The target was the SCP2 domain-containing protein from Virgibacillus.

Target sequence: MLEAGRILQQMNEAINEKSSIIKDMDAVYQFNFKNSDSATYQLVIREENSFVIEGIAEKADCTLHMKTEHFTYLATGKLSGTKAFLSGKLKVEGDMRLAIRLQDLISLYNKQ

Starting nanobody binder, numbered sequentially along the chain: QVQLQESGGGLVQAGGSLRLSCAAAGRTSGIVYMGWFRQAPGKEREFVGTMRWSNGKLYYADSVKGRFIISRDNAKNTVYLQMNSLKPEDTAVYYCAAIVRLPVTGEYVRYWGQGTQVTVSS

Predicted structure:
Amino acid sequence: MLEAGRILQQMNEAINEKSSIIKDMDAVYQFNFKNSDSATYQLVIREENSFVIEGIAEKADCTLHMKTEHFTYLATGKLSGTKAFLSGKLKVEGDMRLAIRLQDLISLYNKQ
Amino acid sequence: QVQLQESGGGLVQAGGSLRLSCAAAGRTSGIVYMGWFRQAPGKEREFVGTMRWSNGKLYYADSVKGRFIISRDNAKNTVYLQMNSLKPEDTAVYYCAAIVRLPVTGEYVRYWGQGTQVTVSS
Repeated sequence: MLEAGRILQQMNEAINEKSSIIKDMDAVYQFNFKNSDSATYQLVIREENSFVIEGIAEKADCTLHMKTEHFTYLATGKLSGTKAFLSGKLKVEGDMRLAIRLQDLISLYNKQ
Repeated sequence: QVQLQESGGGLVQAGGSLRLSCAAAGRTSGIVYMGWFRQAPGKEREFVGTMRWSNGKLYYADSVKGRFIISRDNAKNTVYLQMNSLKPEDTAVYYCAAIVRLPVTGEYVRYWGQGTQVTVSS
């Protein structure tokens, strides 16, 4: 499992411990990590519950493309989502509002 | 803990139809999604479509939308893929897949069937 996949699982654990952050949230995020072995993960958020799975569970509302190393910096707070987007390190397809909301979820992980 | 068995593959002429079946056995109470992927020679396995098991909601890849229909038989823990208006580019090994929430750990795990070959001749 890629380091980014482990971080996603840890982020998901933090979300489920404070599930109020996803109250009334219904979204599917897809992460397409660009590296030598390219990997796809989804974070599925439903009814105050979330899970991470490798591959596709359902059609994504918001798809993020970035290198694994840049996602690690994003997840640890060393790179902001805005700077990643403006510099081309992060490409977003679909609902941009969900991409902005994802920063709140990542902040929960950073404070742990 | 979940075993998936596909059936119904074969050779069909372009414009024809096939129906695939996938039966789930074992600890099936935790199934959250059942659906289909496919893999053509030399290509990555790609998503075809799936059903969210709790409410029957359906999701399809754009390439098959309107031509492929997913349905189920709850009594048999079986998902079907009706493939209509088949094209040579639909030729692939079709895999059944399930996402299951494990009862003890609460982890979500994906299971795969062995695959069934679909060949569409021109």

All structures and binding effects were computed rather than measured, and may be mistaken.

## Design 1: Ile99→Leu

Ile99→Leu likely disfavored complex formation strongly. In the binder's CDR3 loop, Ile99 had packed against target Ile53 and Ala57, but the variant could not be placed reliably. Leucine is similarly hydrophobic and branches farther from the backbone, suggesting that shape mattered here.

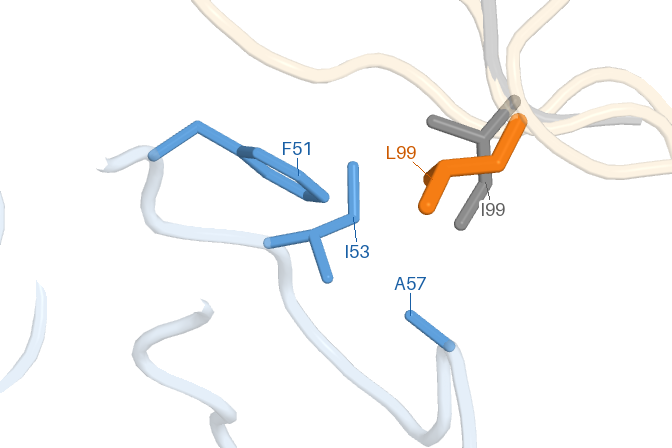
Ile99→Leu near target Phe51, Ile53 and Ala57, with the old side chain gray, the new one orange and target residues blue. In every panel, a dashed line is a polar contact in that particular model; the text goes by what most predictions agree on, which may be fewer bonds.

## Design 2: Tyr33→Met/Tyr59→His

Against the starting design, the Tyr33→Met/Tyr59→His variant lost heavily on predicted affinity, and its position was uncertain. Both binder tyrosines, in CDR1 and CDR2 respectively, had packed against and hydrogen-bonded to target Glu58. Tyr33 had also contacted target Phe51 and Ala57. The two substitutions' effects could not be separated.

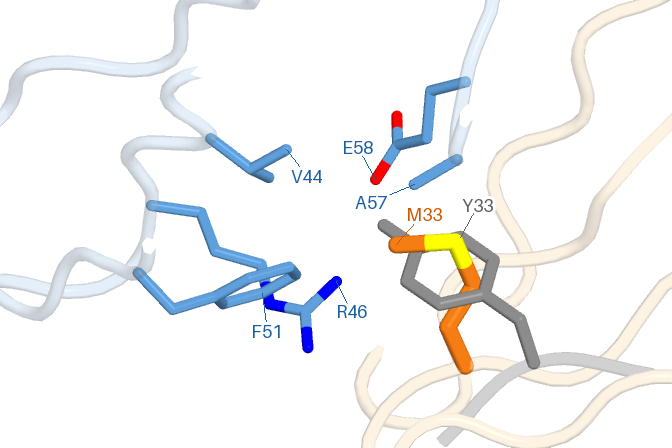
Tyr33→Met near target Phe51, Ala57 and Glu58.

## Design 3: Tyr33→Phe

For Tyr33→Phe, the prediction was greatly reduced binding, with no dependable arrangement of the complex. Phenylalanine kept the ring but lacked the hydroxyl, suggesting that the hydrogen bond to target Glu58 was important.

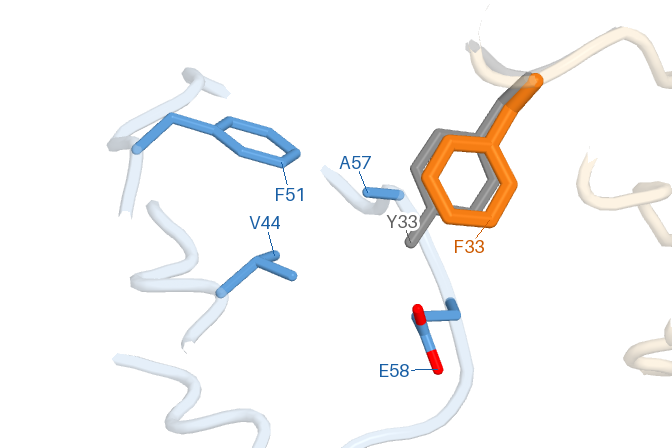
Tyr33→Phe near target Phe51, Ala57 and Glu58.

## Design 4: Val104→Gly/Tyr108→Arg

Val104→Gly/Tyr108→Arg likely hindered complex formation severely, leaving the binder's placement unresolved. In CDR3, Val104 had made no lasting contact, whereas Tyr108 had packed against target Phe51 and hydrogen-bonded to target Asn49. Either losing the ring or loosening the loop with glycine could have been responsible.

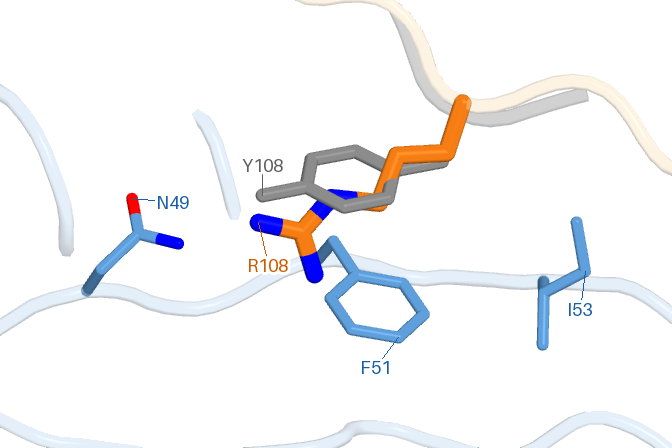
Tyr108→Arg near target Asn49, Phe51 and Ile53.

## Design 5: Tyr108→Asn

The Tyr108→Asn variant fell far behind the starting design in predicted affinity and gave no credible binding geometry. Asparagine can form hydrogen bonds, but is short and has no ring, so it probably could not replace the packing against target Phe51.

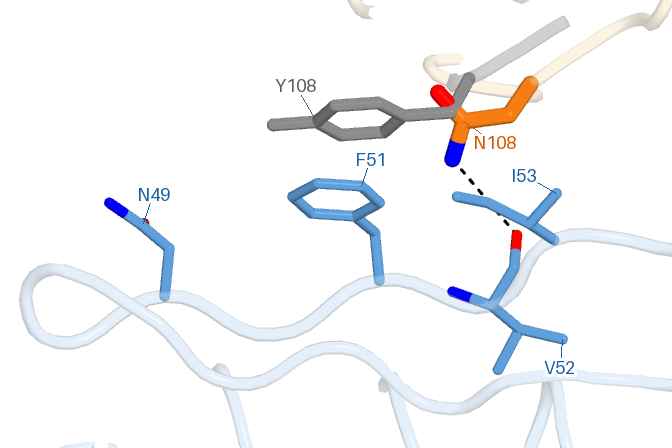
Tyr108→Asn near target Asn49, Phe51 and Ile53.

## Design 6: Asn55→Asp/Tyr108→Asn

The prediction for Asn55→Asp/Tyr108→Asn was much weaker binding, again without a reliable placement. Binder Asn55, in CDR2, had no persistent target contact, and adding a negative charge there did not rescue the asparagine at 108.

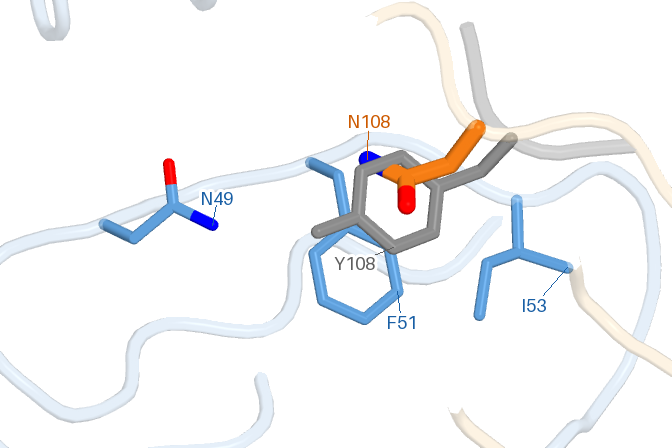
Tyr108→Asn beside target Asn49, Phe51 and Ile53.

## Design 7: Tyr108→Trp/Arg110→Gln

Tyr108→Trp/Arg110→Gln likely disfavored complex formation strongly, and no trustworthy pose emerged. In CDR3, Arg110 had packed against target Ile53 and hydrogen-bonded to the backbone of target Glu54 and Ile56. Glutamine may have been too short for this, or tryptophan too bulky beside target Phe51.

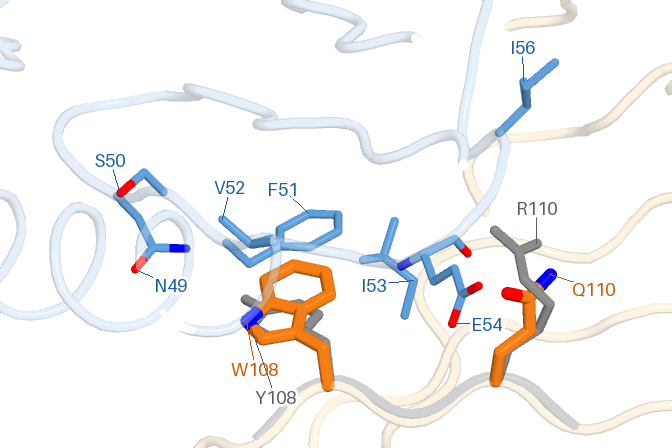
Tyr108→Trp/Arg110→Gln near target Phe51, Ile53, Glu54 and Ile56.

## Design 8: Val109→Trp

Against the starting design, the Val109→Trp variant lost on predicted affinity. Val109, in CDR3, had only grazed target Ile53, and tryptophan made no lasting contact at all. The extra bulk apparently found nothing on the target to rest against.

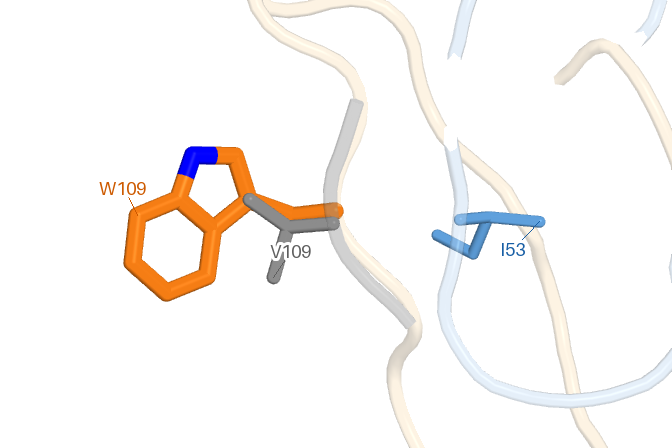
Val109→Trp near target Ile53.

## Design 9: Tyr108→His

For Tyr108→His, the prediction was enhanced binding, and this became the best design so far. Histidine kept the packing against target Phe51 but gave up the hydrogen bond to target Asn49, which thus appeared dispensable. A compact aromatic ring may suit this spot, although the contacts alone did not explain the gain.

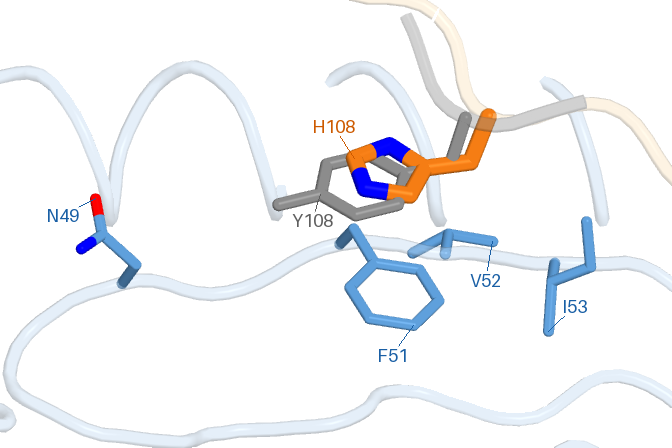
Tyr108→His near target Asn49, Phe51 and Ile53.

## Design 10: Glu107→Leu

Glu107→Leu, added to the His108 design, likely impaired complex formation severely and left the pose uncertain. Binder Glu107, in CDR3, had made no consistent contact with the target, so no lost interaction accounted for the result.

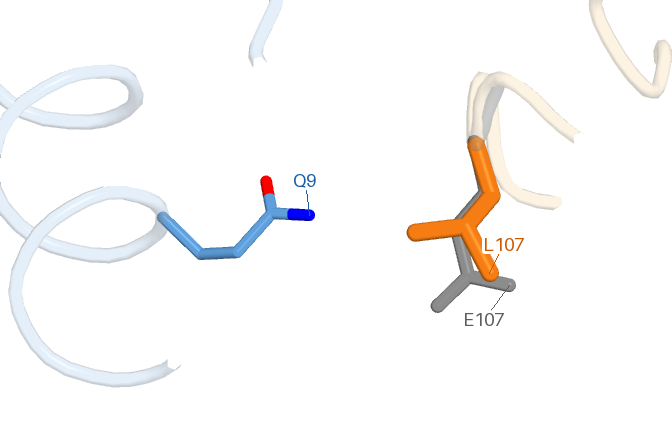
Glu107→Leu near target Gln9.

## Design 11: Tyr33→Arg

Against the best design so far, the Tyr33→Arg variant lost badly on predicted affinity. Arginine formed a salt bridge with target Glu58, but lost the packing on target Phe51 and brought positive charge close to target Arg46. Together with the phenylalanine result, this suggested that the position needed both ring and hydroxyl.

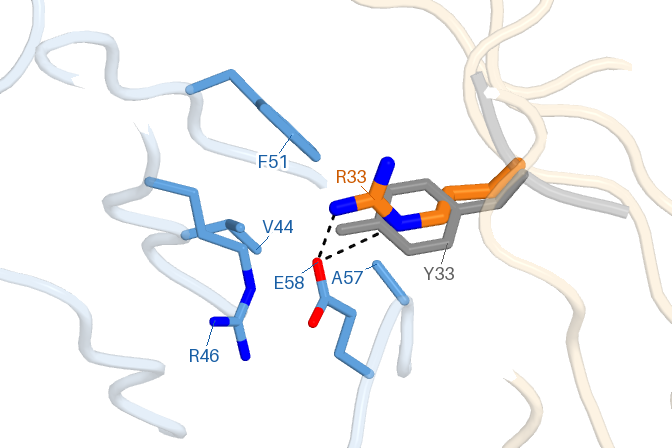
Tyr33→Arg near target Arg46, Phe51 and Glu58.

## Design 12: Thr50→Gly

Thr50→Gly was predicted to reduce binding sharply, and the binder could not be positioned with confidence. Thr50, in CDR2, had only brushed target Ala57. That contact seemed too slight to explain the loss, so threonine may also have supported the binder's local structure.

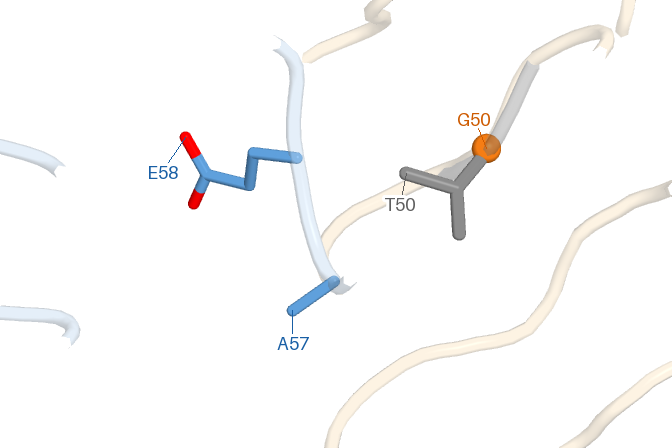
Thr50→Gly near target Ala57 and Glu58.

## Design 13: Val104→Ser/Arg110→Trp

Val104→Ser/Arg110→Trp likely favored complex formation, and both substitutions were carried forward with His108. In the preceding design, Arg110 had hydrogen-bonded to the backbone of target Glu54 and Ile56. Tryptophan kept the Glu54 bond and laid its broad ring against target Ile53 and Ile56. Elsewhere, binder Tyr33 regained packing on target Ala57, and binder Thr50 hydrogen-bonded to that residue's backbone.

Ser104, like valine, made no steady contact. The new hydrophobic packing was therefore a plausible source of the gain, but neither substitution was tested alone.

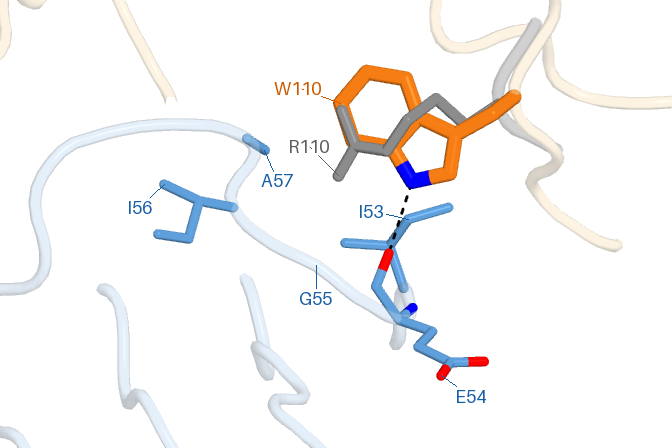
Arg110→Trp near target Ile53, Glu54, Ile56 and Ala57.

## Design 14: Arg52→Leu

Against the new best design, the Arg52→Leu variant lost heavily on predicted affinity. Binder Arg52, in CDR2, had packed against target Arg46 despite their like charges, whereas leucine made only glancing contact. Any relief from repulsion apparently failed to compensate for losing the long side chain.

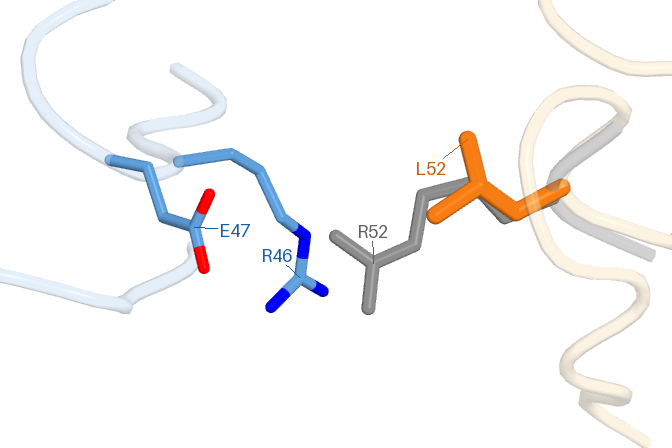
Arg52→Leu near target Arg46 and Glu47.

## Design 15: Arg52→Leu/Gly106→Thr

The prediction for Arg52→Leu/Gly106→Thr was also greatly reduced binding. Leu52 again scarcely reached target Arg46. In CDR3, where Gly106 had made no stable contact, threonine grazed target Asn12, Glu13 and Phe51.

Binder Tyr59 gained a hydrogen bond to target Arg46 and binder Trp110 packed on target Ala57, while binder Lys57 came near the like charge of target Arg46. These rearrangements did not make up for the missing arginine.

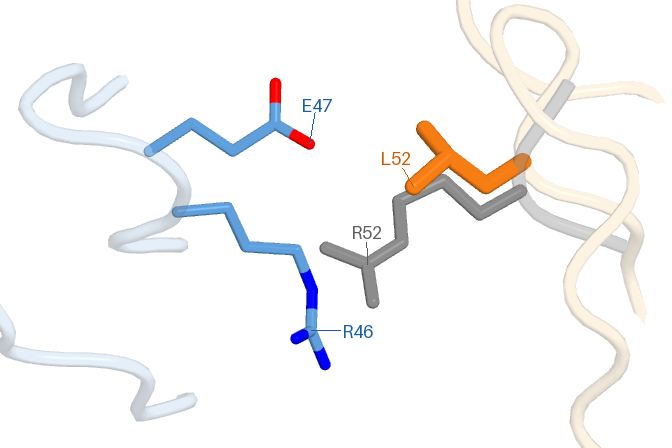
Arg52→Leu beside target Arg46 and Glu47.

## Design 16: Glu107→Leu

Glu107→Leu, now in the design carrying Ser104 and Trp110, likely left complex formation about unchanged and was not kept. Leucine merely brushed target Gln9, where glutamate had made no lasting contact. The contrast with design 10 suggested that tolerance of this substitution depended on the rest of the binder.

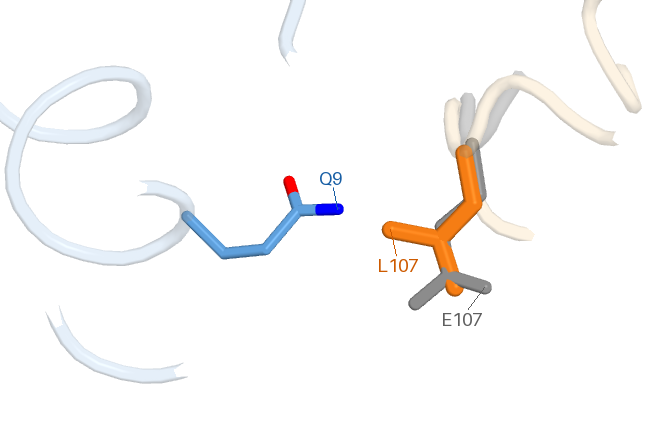
Glu107→Leu beside target Gln9.

## Design 17: Tyr59→Gly

Against the best design so far, the Tyr59→Gly variant won on predicted affinity and was carried forward. Tyr59 had packed against and hydrogen-bonded to target Glu58, while glycine made no steady contact.

The gains appeared in its neighbors. Binder Arg52 formed a salt bridge with target Asp26 and no longer showed the unfavorable charge pairing with target Arg46, and binder Lys57 formed a salt bridge with target Glu58. Removing the ring may have let these side chains settle more favorably, outweighing a new approach of binder Lys65 to the like-charged target Lys59.

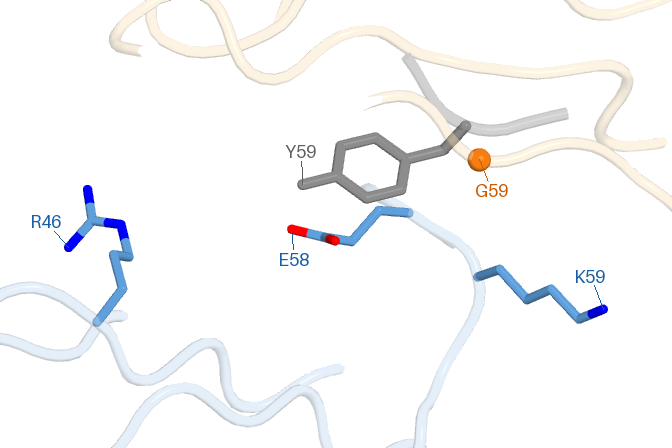
Tyr59→Gly near target Arg46, Glu58 and Lys59.

## Design 18: Arg52→Gly

For Arg52→Gly, the prediction was a large loss of binding. Glycine gave up the salt bridges to target Asp26 and Glu58 and the packing on target Arg46. Binder Lys57 packed against Arg46 instead, bringing like charges together. As with leucine, arginine's reach and charge appeared hard to replace.

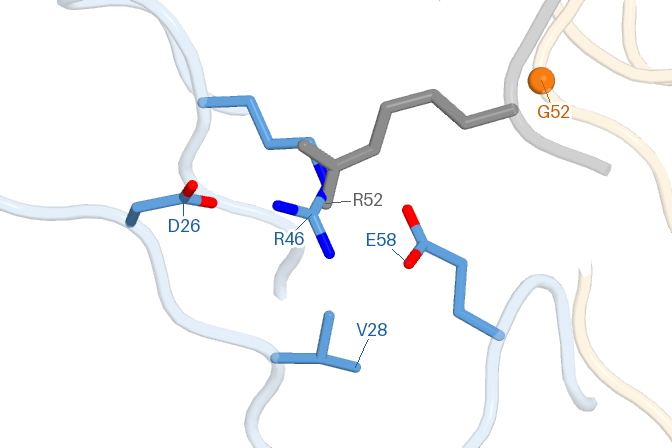
Arg52→Gly near target Asp26, Arg46 and Glu58.

## Design 19: Glu107→Leu

Glu107→Leu, made in the Gly59 design, likely had little effect on complex formation and was not kept. Leucine again only grazed target Gln9. Binder Thr50 lost its packing on target Ala57 and binder Lys57 its salt bridge to target Glu58, but binder Lys65 was no longer close to target Lys59. These changes may have roughly canceled.

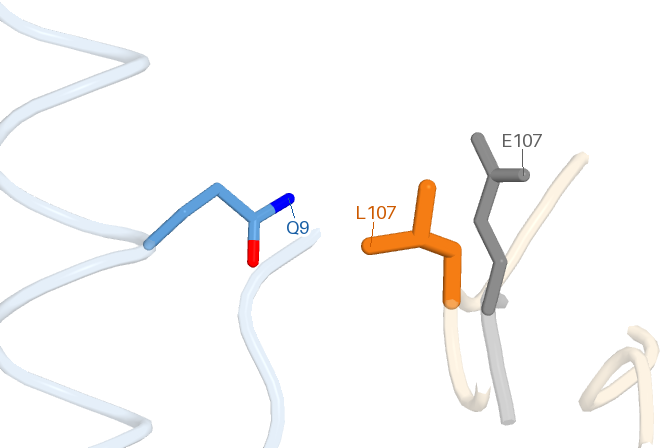
Glu107→Leu shown with target Gln9.

## What the predictions favored

The best overall was design 17, carrying Tyr59→Gly/Val104→Ser/Tyr108→His/Arg110→Trp. Its interface was modelled with confidence, and its predicted binding was far better than that of the starting design.

Final sequence: QVQLQESGGGLVQAGGSLRLSCAAAGRTSGIVYMGWFRQAPGKEREFVGTMRWSNGKLGYADSVKGRFIISRDNAKNTVYLQMNSLKPEDTAVYYCAAIVRLPSTGEHVWYWGQGTQVTVSS

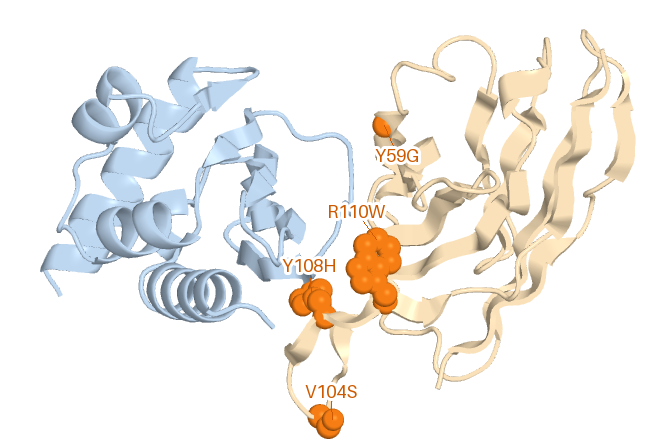
The final complex, with the target pale blue, the binder pale orange and side chains that differ from the start as orange spheres.

The predictions favored close packing over the target's hydrophobic Phe51, Ile53, Ile56 and Ala57. The binder supplied it through a β-branched isoleucine at 99, a compact ring at 108, framework Phe47 and a tryptophan at 110, the last tested only alongside Ser104. Binder Trp110 and Thr50 also hydrogen-bonded to the target backbone, at Glu54 and Ala57 respectively.

The target's charged residues called for well-placed partners. Binder Tyr33 offered a ring to target Phe51 and a hydroxyl to target Glu58. Binder Arg52 bridged target Asp26 and Glu58, binder Lys57 also paired with Glu58, and framework Asp62 paired with target Lys59. At binder position 59, glycine was preferred to tyrosine, perhaps because it left room for the nearby salt bridges.

The models argued against replacing binder Tyr33, Arg52 or Ile99, stripping the side chain from 50, losing the ring at 108 or adding bulk at 109. Leucine at 107 was at best neutral, and new positive charge near target Arg46 appeared only in designs predicted to bind much more weakly.